Client: Which residue gives this site its character?

Consultant: An exposed tyrosine on one of the target's helices, with arginines close by. The target is a PadR N-terminal domain-containing transcription regulator from Actinomycetota. All the structures and binding effects here are computed, and however reasonable they look, none is measured.

Client: The target sequence is: MSQLVLATSGSSPVTHSWEHLSAAPTMASRQPSRALLTAWLLLLFERQPAHGYELRRQLEAHGVSTEPAAMYRVLRKLEGDGCATSSWAKSVSGPRRRQYELTTQGRRELDELVATLTATHDAHAAFLQAHQRALRESR

The starting design, a 94-residue minibinder, is: NSGLSFIEQLLLTFDGDTLKEFQNDPDLFDMVMQIAIYEQLDKAKKEYESGKISKKEYKKKKKYYINELKQLEKLYKILKKQVKEQKKKAEKNQ

Predicted starting complex, target first:
């Protein structure tokens, strides 16, 4: 766990402790932010009513991986906040399925999330552009 | 042949905190199990479409997992009733 970092005579603390991590897994799985997951779910409801498996499959197709329980907790909050409604869709030959639909309040929430995500994206883009300028100027 | 249904086998993969959460939140339980069962139905359909299993094998798998969904609905109703009864007891003890 904690690396033994030996302070040396002032240049940089050089650690040589990485040798024991020879089989360290690179488990860089990133969970989406709650805001991004929420925005995707609201967007998917806007297109058509959908049940949980289909929602998860569509999220995966867009590179958004989430555990079913985490997705459910967002869905529960969206319902509790009045942003989505759910109902049991009946099937002639199969068991019932819970489907989710967007409400007018959910549409407003989606618009607000899109605005927030746009601002975040623009800020990230501005930083990346500034970094590229700095690299060119320092040459 | 092990005597465990798909739902029972899946439940064995969760830790005790998650199982307790399922008991107290039937809608969570229902969503998690439905997703897993539909994943199996989709897998069977893809295996049939790619020629890995016969139409007879696909129909047998489909029938099995649809029955698991029907069993899930029964379990969901039982859990909903149990949660309602526990809420009633907690309010009475105030």
């Amino acid at each position: 766990m904690s690396q033994l970092v030996l302070a040396t005579s002032g240049s940089s603390p050089v650690t040589h402790s990485w040798e024991h991590l020879s089989a360290a897994p690179t488990m860089a799985s990133r969970q989406p932010s709650r805001a991004l997951l929420t925005a995707w779910l609201l967007l998917l409801f806007e297109r058509q009513p959908a049940h949980g498996y289909e929602l998860r499959r569509q999220l995966e197709a867009h590179g958004v991986s989430t555990e079913p329980a985490a997705m459910y907790r967002v869905l529960r909050k969206l319902e509790g906040d009045g942003c989505a409604t759910s109902s049991w869709a009946k099937s002639v030959s199969g068991p019932r399925r819970r489907q989710y639909e967007l409400t007018t309040q959910g549409r407003r929430e989606l618009d607000e999330l899109v605005a927030t995500l746009t601002a975040t994206h623009d800020a990230h883009a501005a930083f990346l552009q500034a970094h590229q300028r700095a690299l060119r100027e320092s040459r | 042949n092990s005597g465990l249904s798909f739902i029972e086998q899946l439940l064995l993969t969760f830790d005790g905190d998650t199982l307790k959460e399922f008991q107290n939140d039937p809608d969570l339980f229902d969503m998690v199990m439905q997703i897993a069962i539909y994943e199996q139905l989709d897998k069977a359909k893809k295996e049939y479409e790619s020629g890995k299993i016969s139409k007879k094998e696909y129909k047998k798998k489909k029938k099995y997992y649809i029955n698991e969904l029907k069993q899930l609905e029964k379990l969901y109703k039982i859990l909903k009733k149990q949660v309602k009864e526990q809420k009633k007891k907690a309010e009475k003890n105030q």

How do they meet?

Consultant: That tyrosine is the target's Y72, surrounded by the binder's D25, D27, L28 and M31. The binder's third helix continues past the target's Y53, while its fourth lies by the target's W88 and P95.

Client: Indicate whether D30H with Q71E raises, lowers or preserves binding.

Consultant: It is predicted to preserve it. On the binder's third helix, position 30 trades a salt bridge with the target's R96 for contact with W88, and the binder moves somewhat. Position 71 makes no lasting contact either way. The starting design remains the running best.

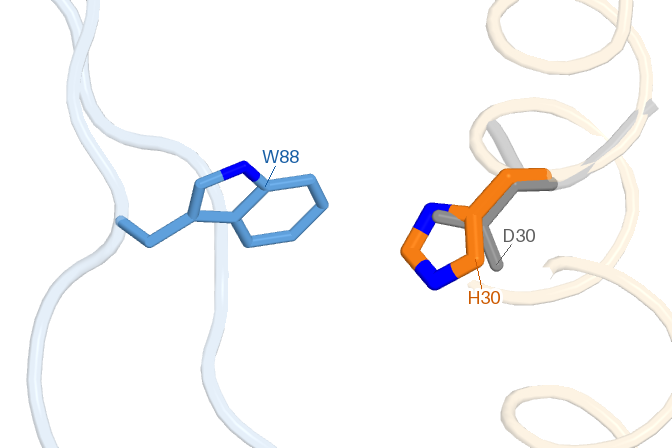
D30H beside the target's W88, with the old side chain gray, the new one orange and target residues blue. Throughout, dashed lines are the polar contacts of just the one model drawn; only those that persist from model to model count as bonds in the text.

Client: Would Q23N, Q34E and I78E strengthen the binder's grip?

Consultant: Yes, the predicted grip strengthens, and this mutant becomes the running best. Q34, on the third helix, only brushes the target's R96 and R97, whereas E34 forms a salt bridge with R97 as the binder resettles. Positions 23 and 78 have no stable contacts. The new charge pair is a plausible cause, though no mutant isolates it.

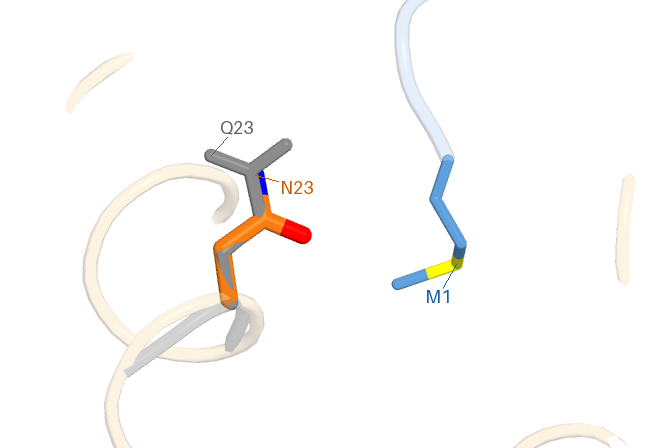
Q23N, with the target's M1.

Client: State whether D30N with Y76F is favourable or unfavourable.

Consultant: Neither; it looks neutral in the prediction and is not kept. Position 30 now just grazes the target's W88, as either residue. On the fourth helix, F76 stays against W88 but lacks the hydroxyl that bonded to the target's R98. The binder shifts and its E73 loses a salt bridge to R96, so both polar links seem dispensable.

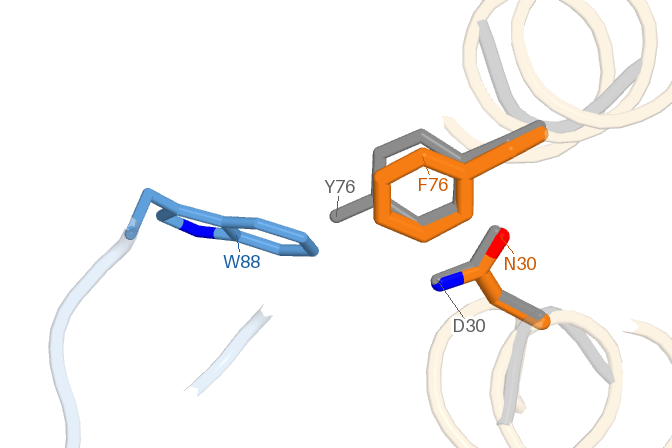
Y76F and D30N near the target's W88.

Client: Suppose M31F were introduced. What would happen to binding?

Consultant: It is predicted to improve, giving a new running best. M31, on the third helix, lies against the target's Y72, L75 and Y100. With some repositioning, F31 keeps those and also reaches G52, P68 and M71. The broad, rigid ring probably fills this hydrophobic pocket better than a slender methionine.

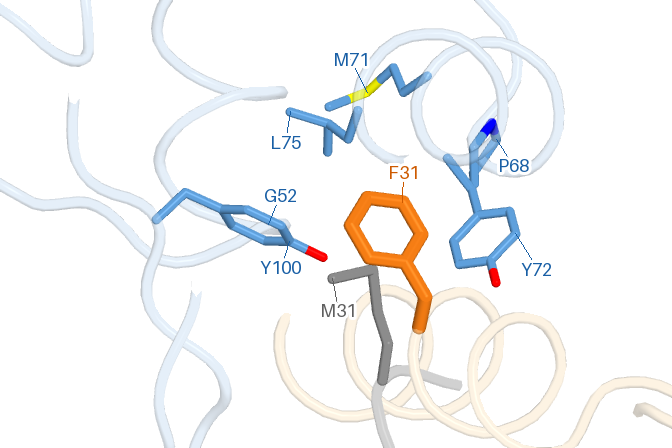
M31F among the target's G52, P68, M71, Y72, L75 and Y100.

Client: What do I35M, Y76R and L79I do to affinity?

Consultant: Nothing meaningful; predicted affinity holds steady, so the running best stands. M35 keeps isoleucine's contacts with the target's G52, Y53 and P68 and adds R56. R76 still rests on W88 but brings positive charge near the target's R96, which loses its bridge to the binder's E73 as the binder moves. Position 79 loses a faint touch on the target's L6. Small gains and losses may cancel.

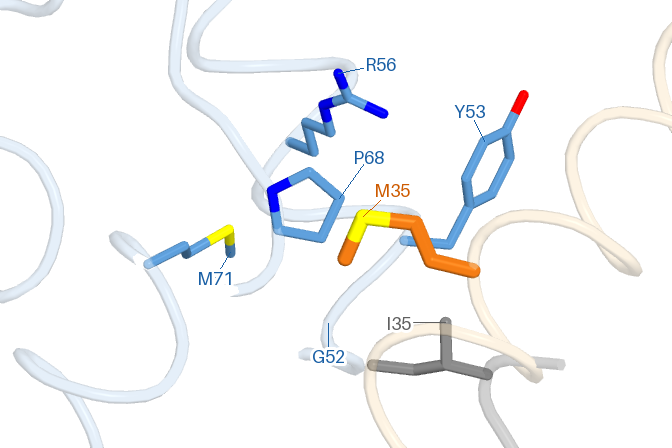
I35M, with the target's G52, Y53, R56, P68 and M71.

Client: Indicate whether L12Q with K70Y raises, lowers or preserves binding.

Consultant: It raises predicted binding, and both substitutions join the running best. K70, on the fourth helix, hardly reaches the target's P95, while Y70 lies against G94 and P95. The binder's I66 also meets S93, although E73 loses its R96 bridge. Q12, on the first helix, gives up a slight touch on the target's P13. A flat ring suits an exposed glycine and proline, making Y70 the likelier contributor, though it is not tested alone.

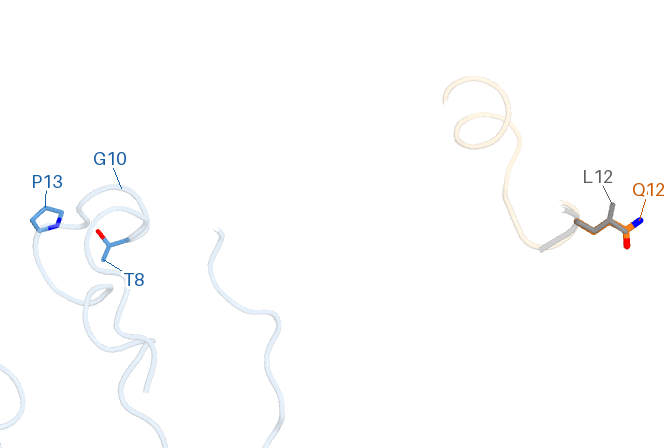
L12Q, with the target's T8, G10 and P13.

Client: Would F31V, E34R and I66F strengthen the grip?

Consultant: No, the predicted grip is far weaker, and the mutant is dropped. No reliable bound arrangement emerges, so I can only reason from the old contacts. Valine would leave much of the F31 pocket empty, R34 would face the target's R97 with a like charge, and F66 adds bulk by S93. Any of these could contribute.

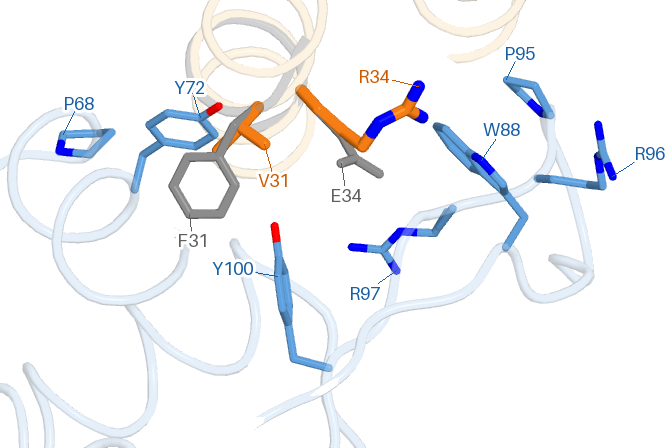
F31V and E34R, with the target's P68, Y72, W88, P95, R96, R97 and Y100.

Client: State whether I35Y with L69V is favourable or unfavourable.

Consultant: Unfavourable, as modelled, so it is set aside. Y35 hydrogen-bonds to the target's R56 but loses G52, and the binder's E39 no longer pairs with R56. V69 keeps leucine's contact with P95, while the binder's I66 moves from S93 to P95 and E73 from P95 to R96. Tyrosine may be too bulky for the space beside G52, but the substitutions are not separated.

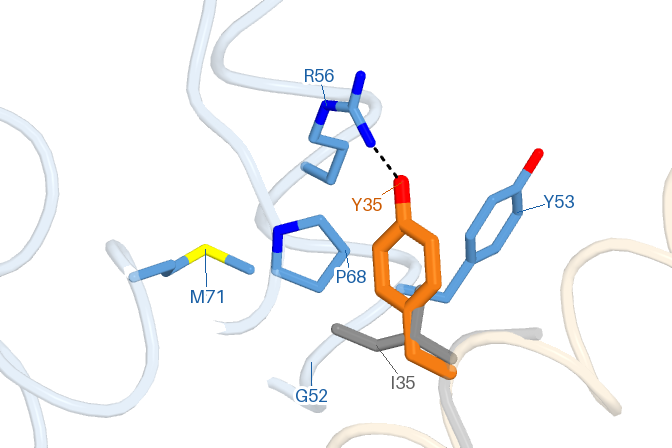
I35Y, with the target's G52, Y53, R56, P68 and M71.

Client: Suppose D30L and E39S were introduced. What would happen?

Consultant: Probably little change in predicted binding, and neither is kept. L30 leans more fully on the target's W88, and the binder's V32 reaches P68 as the complex adjusts. S39, on the third helix, still touches Y53 but cannot pair with R56, and the binder's E34 loses its R97 bridge. Added hydrophobic contact may offset the lost charge pairs.

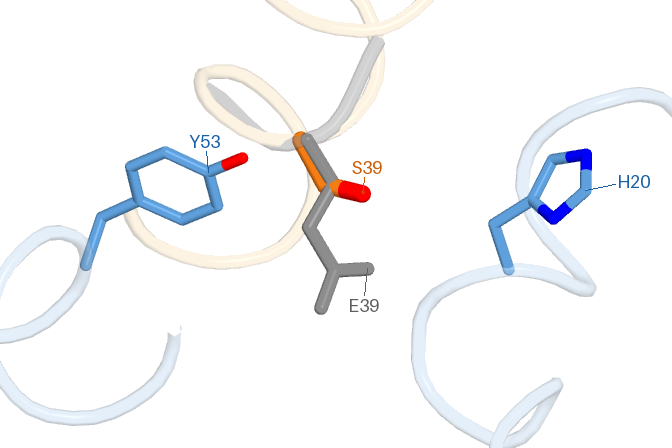
E39S, with the target's H20 and Y53.

Client: What do E39K, D42Y and E73Q do to affinity?

Consultant: Predicted affinity stays level, as does the running best. K39 loses the bridge to the target's R56 but still touches Y53. Y42 gives up aspartate's hydrogen bond to Y53, keeping contact with its ring and reaching R57. Q73 stays on P95, and the binder's V32 meets P68. This end of the third helix seems tolerant while Y53 stays covered.

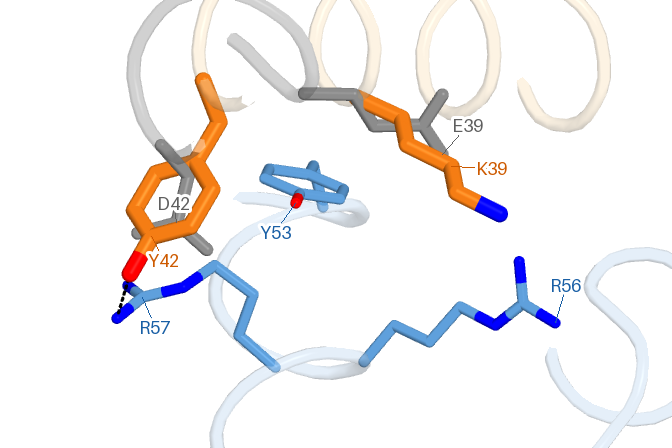
D42Y and E39K, with the target's Y53, R56 and R57.

Client: Indicate whether Y38F raises, lowers or preserves binding.

Consultant: It preserves it in the prediction, so Y38 stays. Both rings sit against the target's Y53 and R97, but phenylalanine cannot hydrogen-bond to R97. Elsewhere, the binder's Q82 picks up the target's V5. The ring appears to matter more than its hydroxyl.

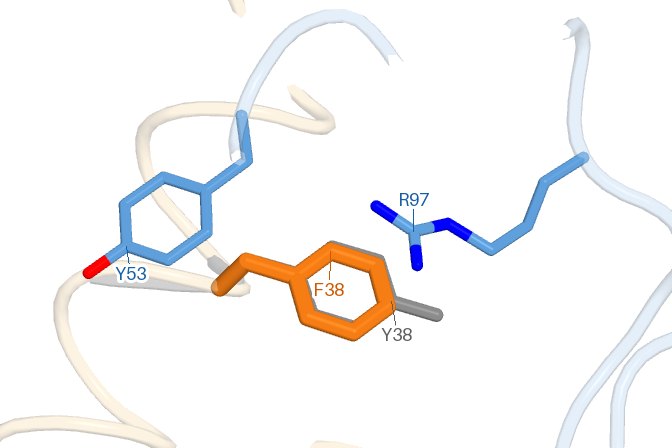
Y38F beside the target's Y53 and R97.

Client: Would D30F, Y38D and D42M strengthen the grip?

Consultant: No, the modelled grip weakens, and the mutant is discarded. D38 forms a salt bridge with the target's R97 and still touches Y53, but no ring lies along R97. M42 loses the hydrogen bond to Y53, and the binder's D27 and E73 lose R98 and P95. F30 on W88 and V32 on P68 and A69 do not compensate. Since positions 30 and 42 tolerate other substitutions, I suspect the missing ring at 38.

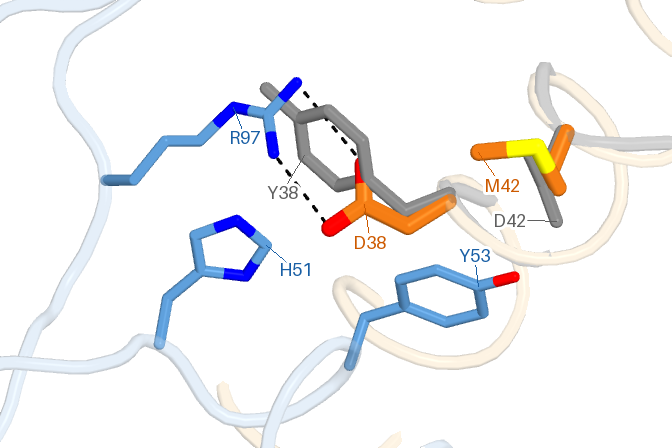
Y38D and D42M, with the target's H51, Y53 and R97.

Client: State whether E39R, D42N and Y76E together are favourable or unfavourable.

Consultant: Strongly unfavourable by prediction, so none is kept. R39 leaves the target's Y53 and puts positive charge near R56. E76 loses W88 and R98, merely skimming R96. N42 keeps its Y53 hydrogen bond. The binder shifts, I35 gaining R56 and E73 leaving P95. Since K39 and R76 are tolerated in mutants that keep contact with Y53 and W88, losing those contacts may matter more than charge alone.

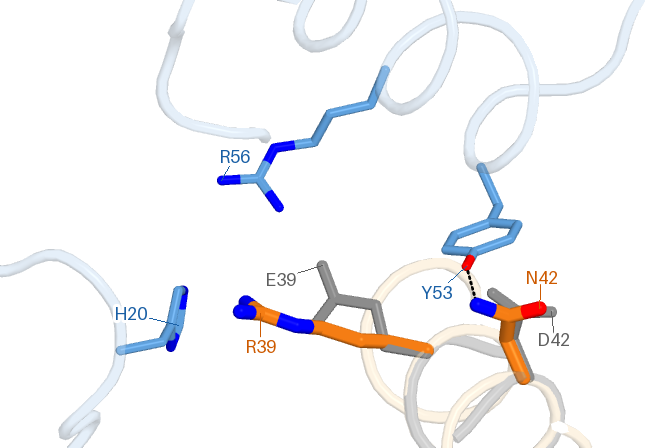
E39R and D42N, with the target's H20, Y53 and R56.

Client: Suppose E21R were introduced. What would happen to binding?

Consultant: It is expected to weaken, so E21 stays. On the binder's second helix, E21 forms a salt bridge with the target's R73, and arginine puts a like charge there instead. With no other substitution involved, attraction turned to repulsion is the natural explanation.

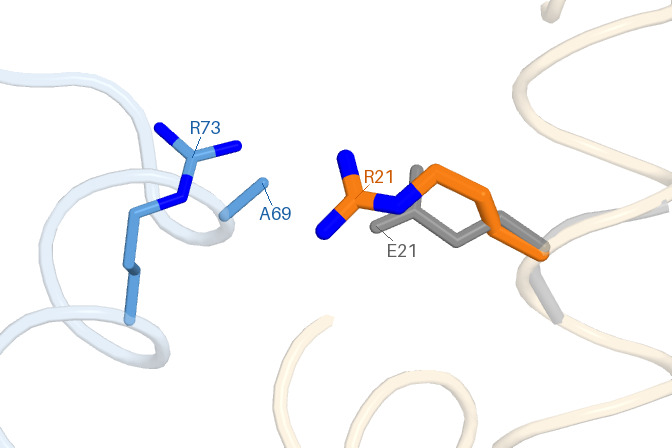
E21R, with the target's A69 and R73.

Client: What does I35M alone do to affinity?

Consultant: Nothing meaningful in the prediction, and I35 is retained. Methionine again covers the target's G52, Y53 and P68 and extends to R56, while the binder's E39 loses its bridge to R56. A flexible hydrophobic chain seems to fit as well as isoleucine.

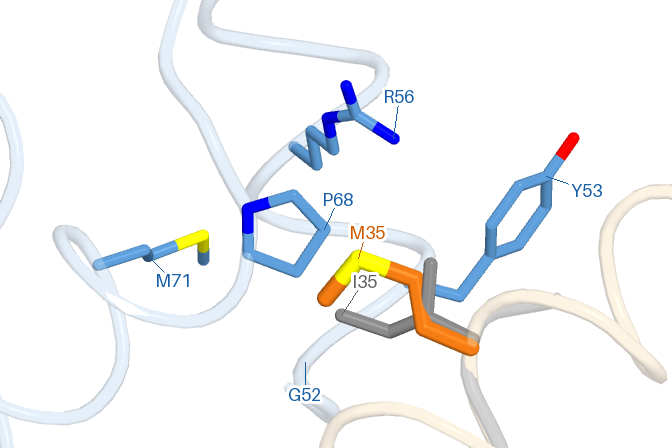
I35M on its own, with the target's G52, Y53, R56, P68 and M71.

Client: Indicate whether L69T with E73Q raises, lowers or preserves binding.

Consultant: It preserves predicted binding, leaving the running best in place. Both fourth-helix positions still touch the target's P95, suggesting that they accept varied side chains. The binder moves, with E34 settling against R97 and Y38 losing its hydrogen bond there.

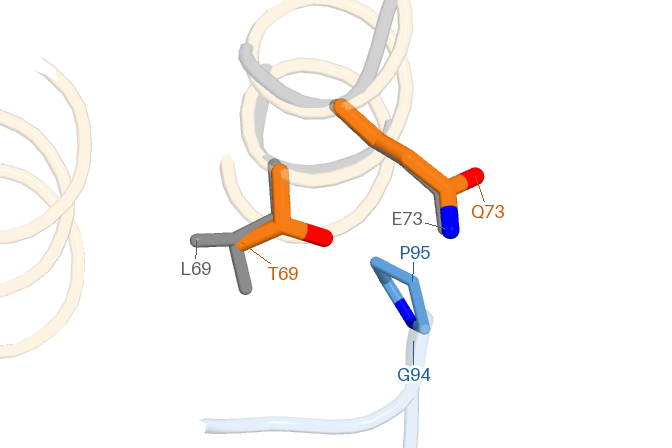
L69T and E73Q beside the target's G94 and P95.

Client: Would E34D strengthen the grip?

Consultant: No, predicted binding stays roughly where it is, and E34 remains. The shorter aspartate still forms the salt bridge with the target's R97, so the exact length seems unimportant.

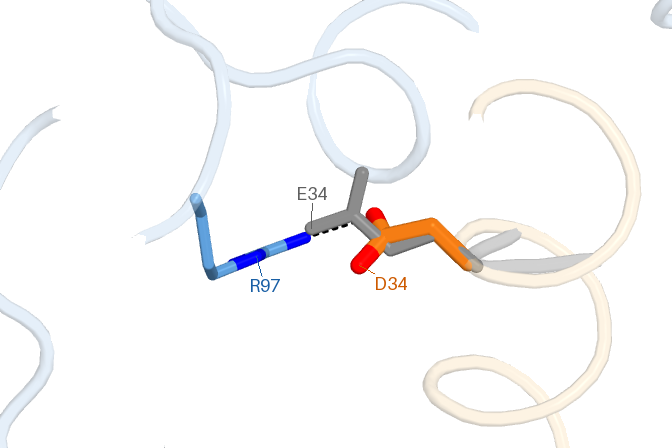
E34D beside the target's R97.

Client: Which design is best overall?

Consultant: The one carrying L12Q, Q23N, M31F, Q34E, K70Y and I78E. It has a confidently modelled interface and is predicted to bind far better than the start: NSGLSFIEQLLQTFDGDTLKEFNNDPDLFDFVMEIAIYEQLDKAKKEYESGKISKKEYKKKKKYYINELYQLEKLYKELKKQVKEQKKKAEKNQ

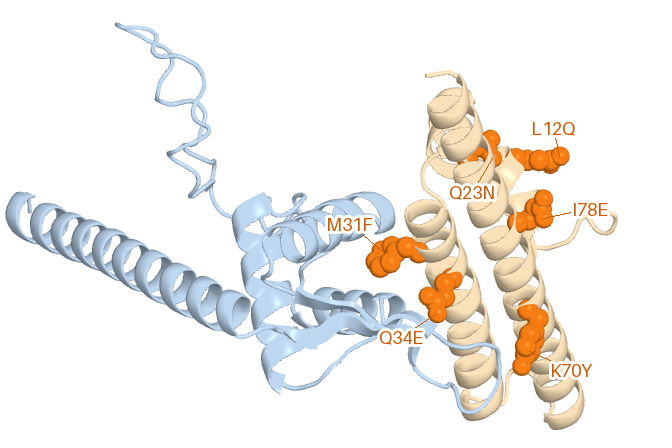
The final complex, with the target pale blue, the binder pale orange and side chains that differ from the start as orange spheres.

Client: What does this target want from a binder?

Consultant: The predictions favour phenylalanine at binder position 31, filling the pocket beside the target's Y72. They also favour isoleucine or methionine at 35 against G52 and P68, a ring at 38 along Y53 and R97, and acids at 21 and 34 facing R73 and R97. On the fourth helix, they point to tyrosine at 70 over G94 and P95, and a side chain at 76 that can lie along W88. The binder's D25, D27 and L28 surround Y72 but are never varied, while 30, 42, 69 and 73 look permissive.

The clearest thing to avoid is arginine at 21. Mutants with several substitutions also caution against a small residue at 31, arginine at 34 or 39, tyrosine at 35, and an acid replacing the ring at 38 or 76.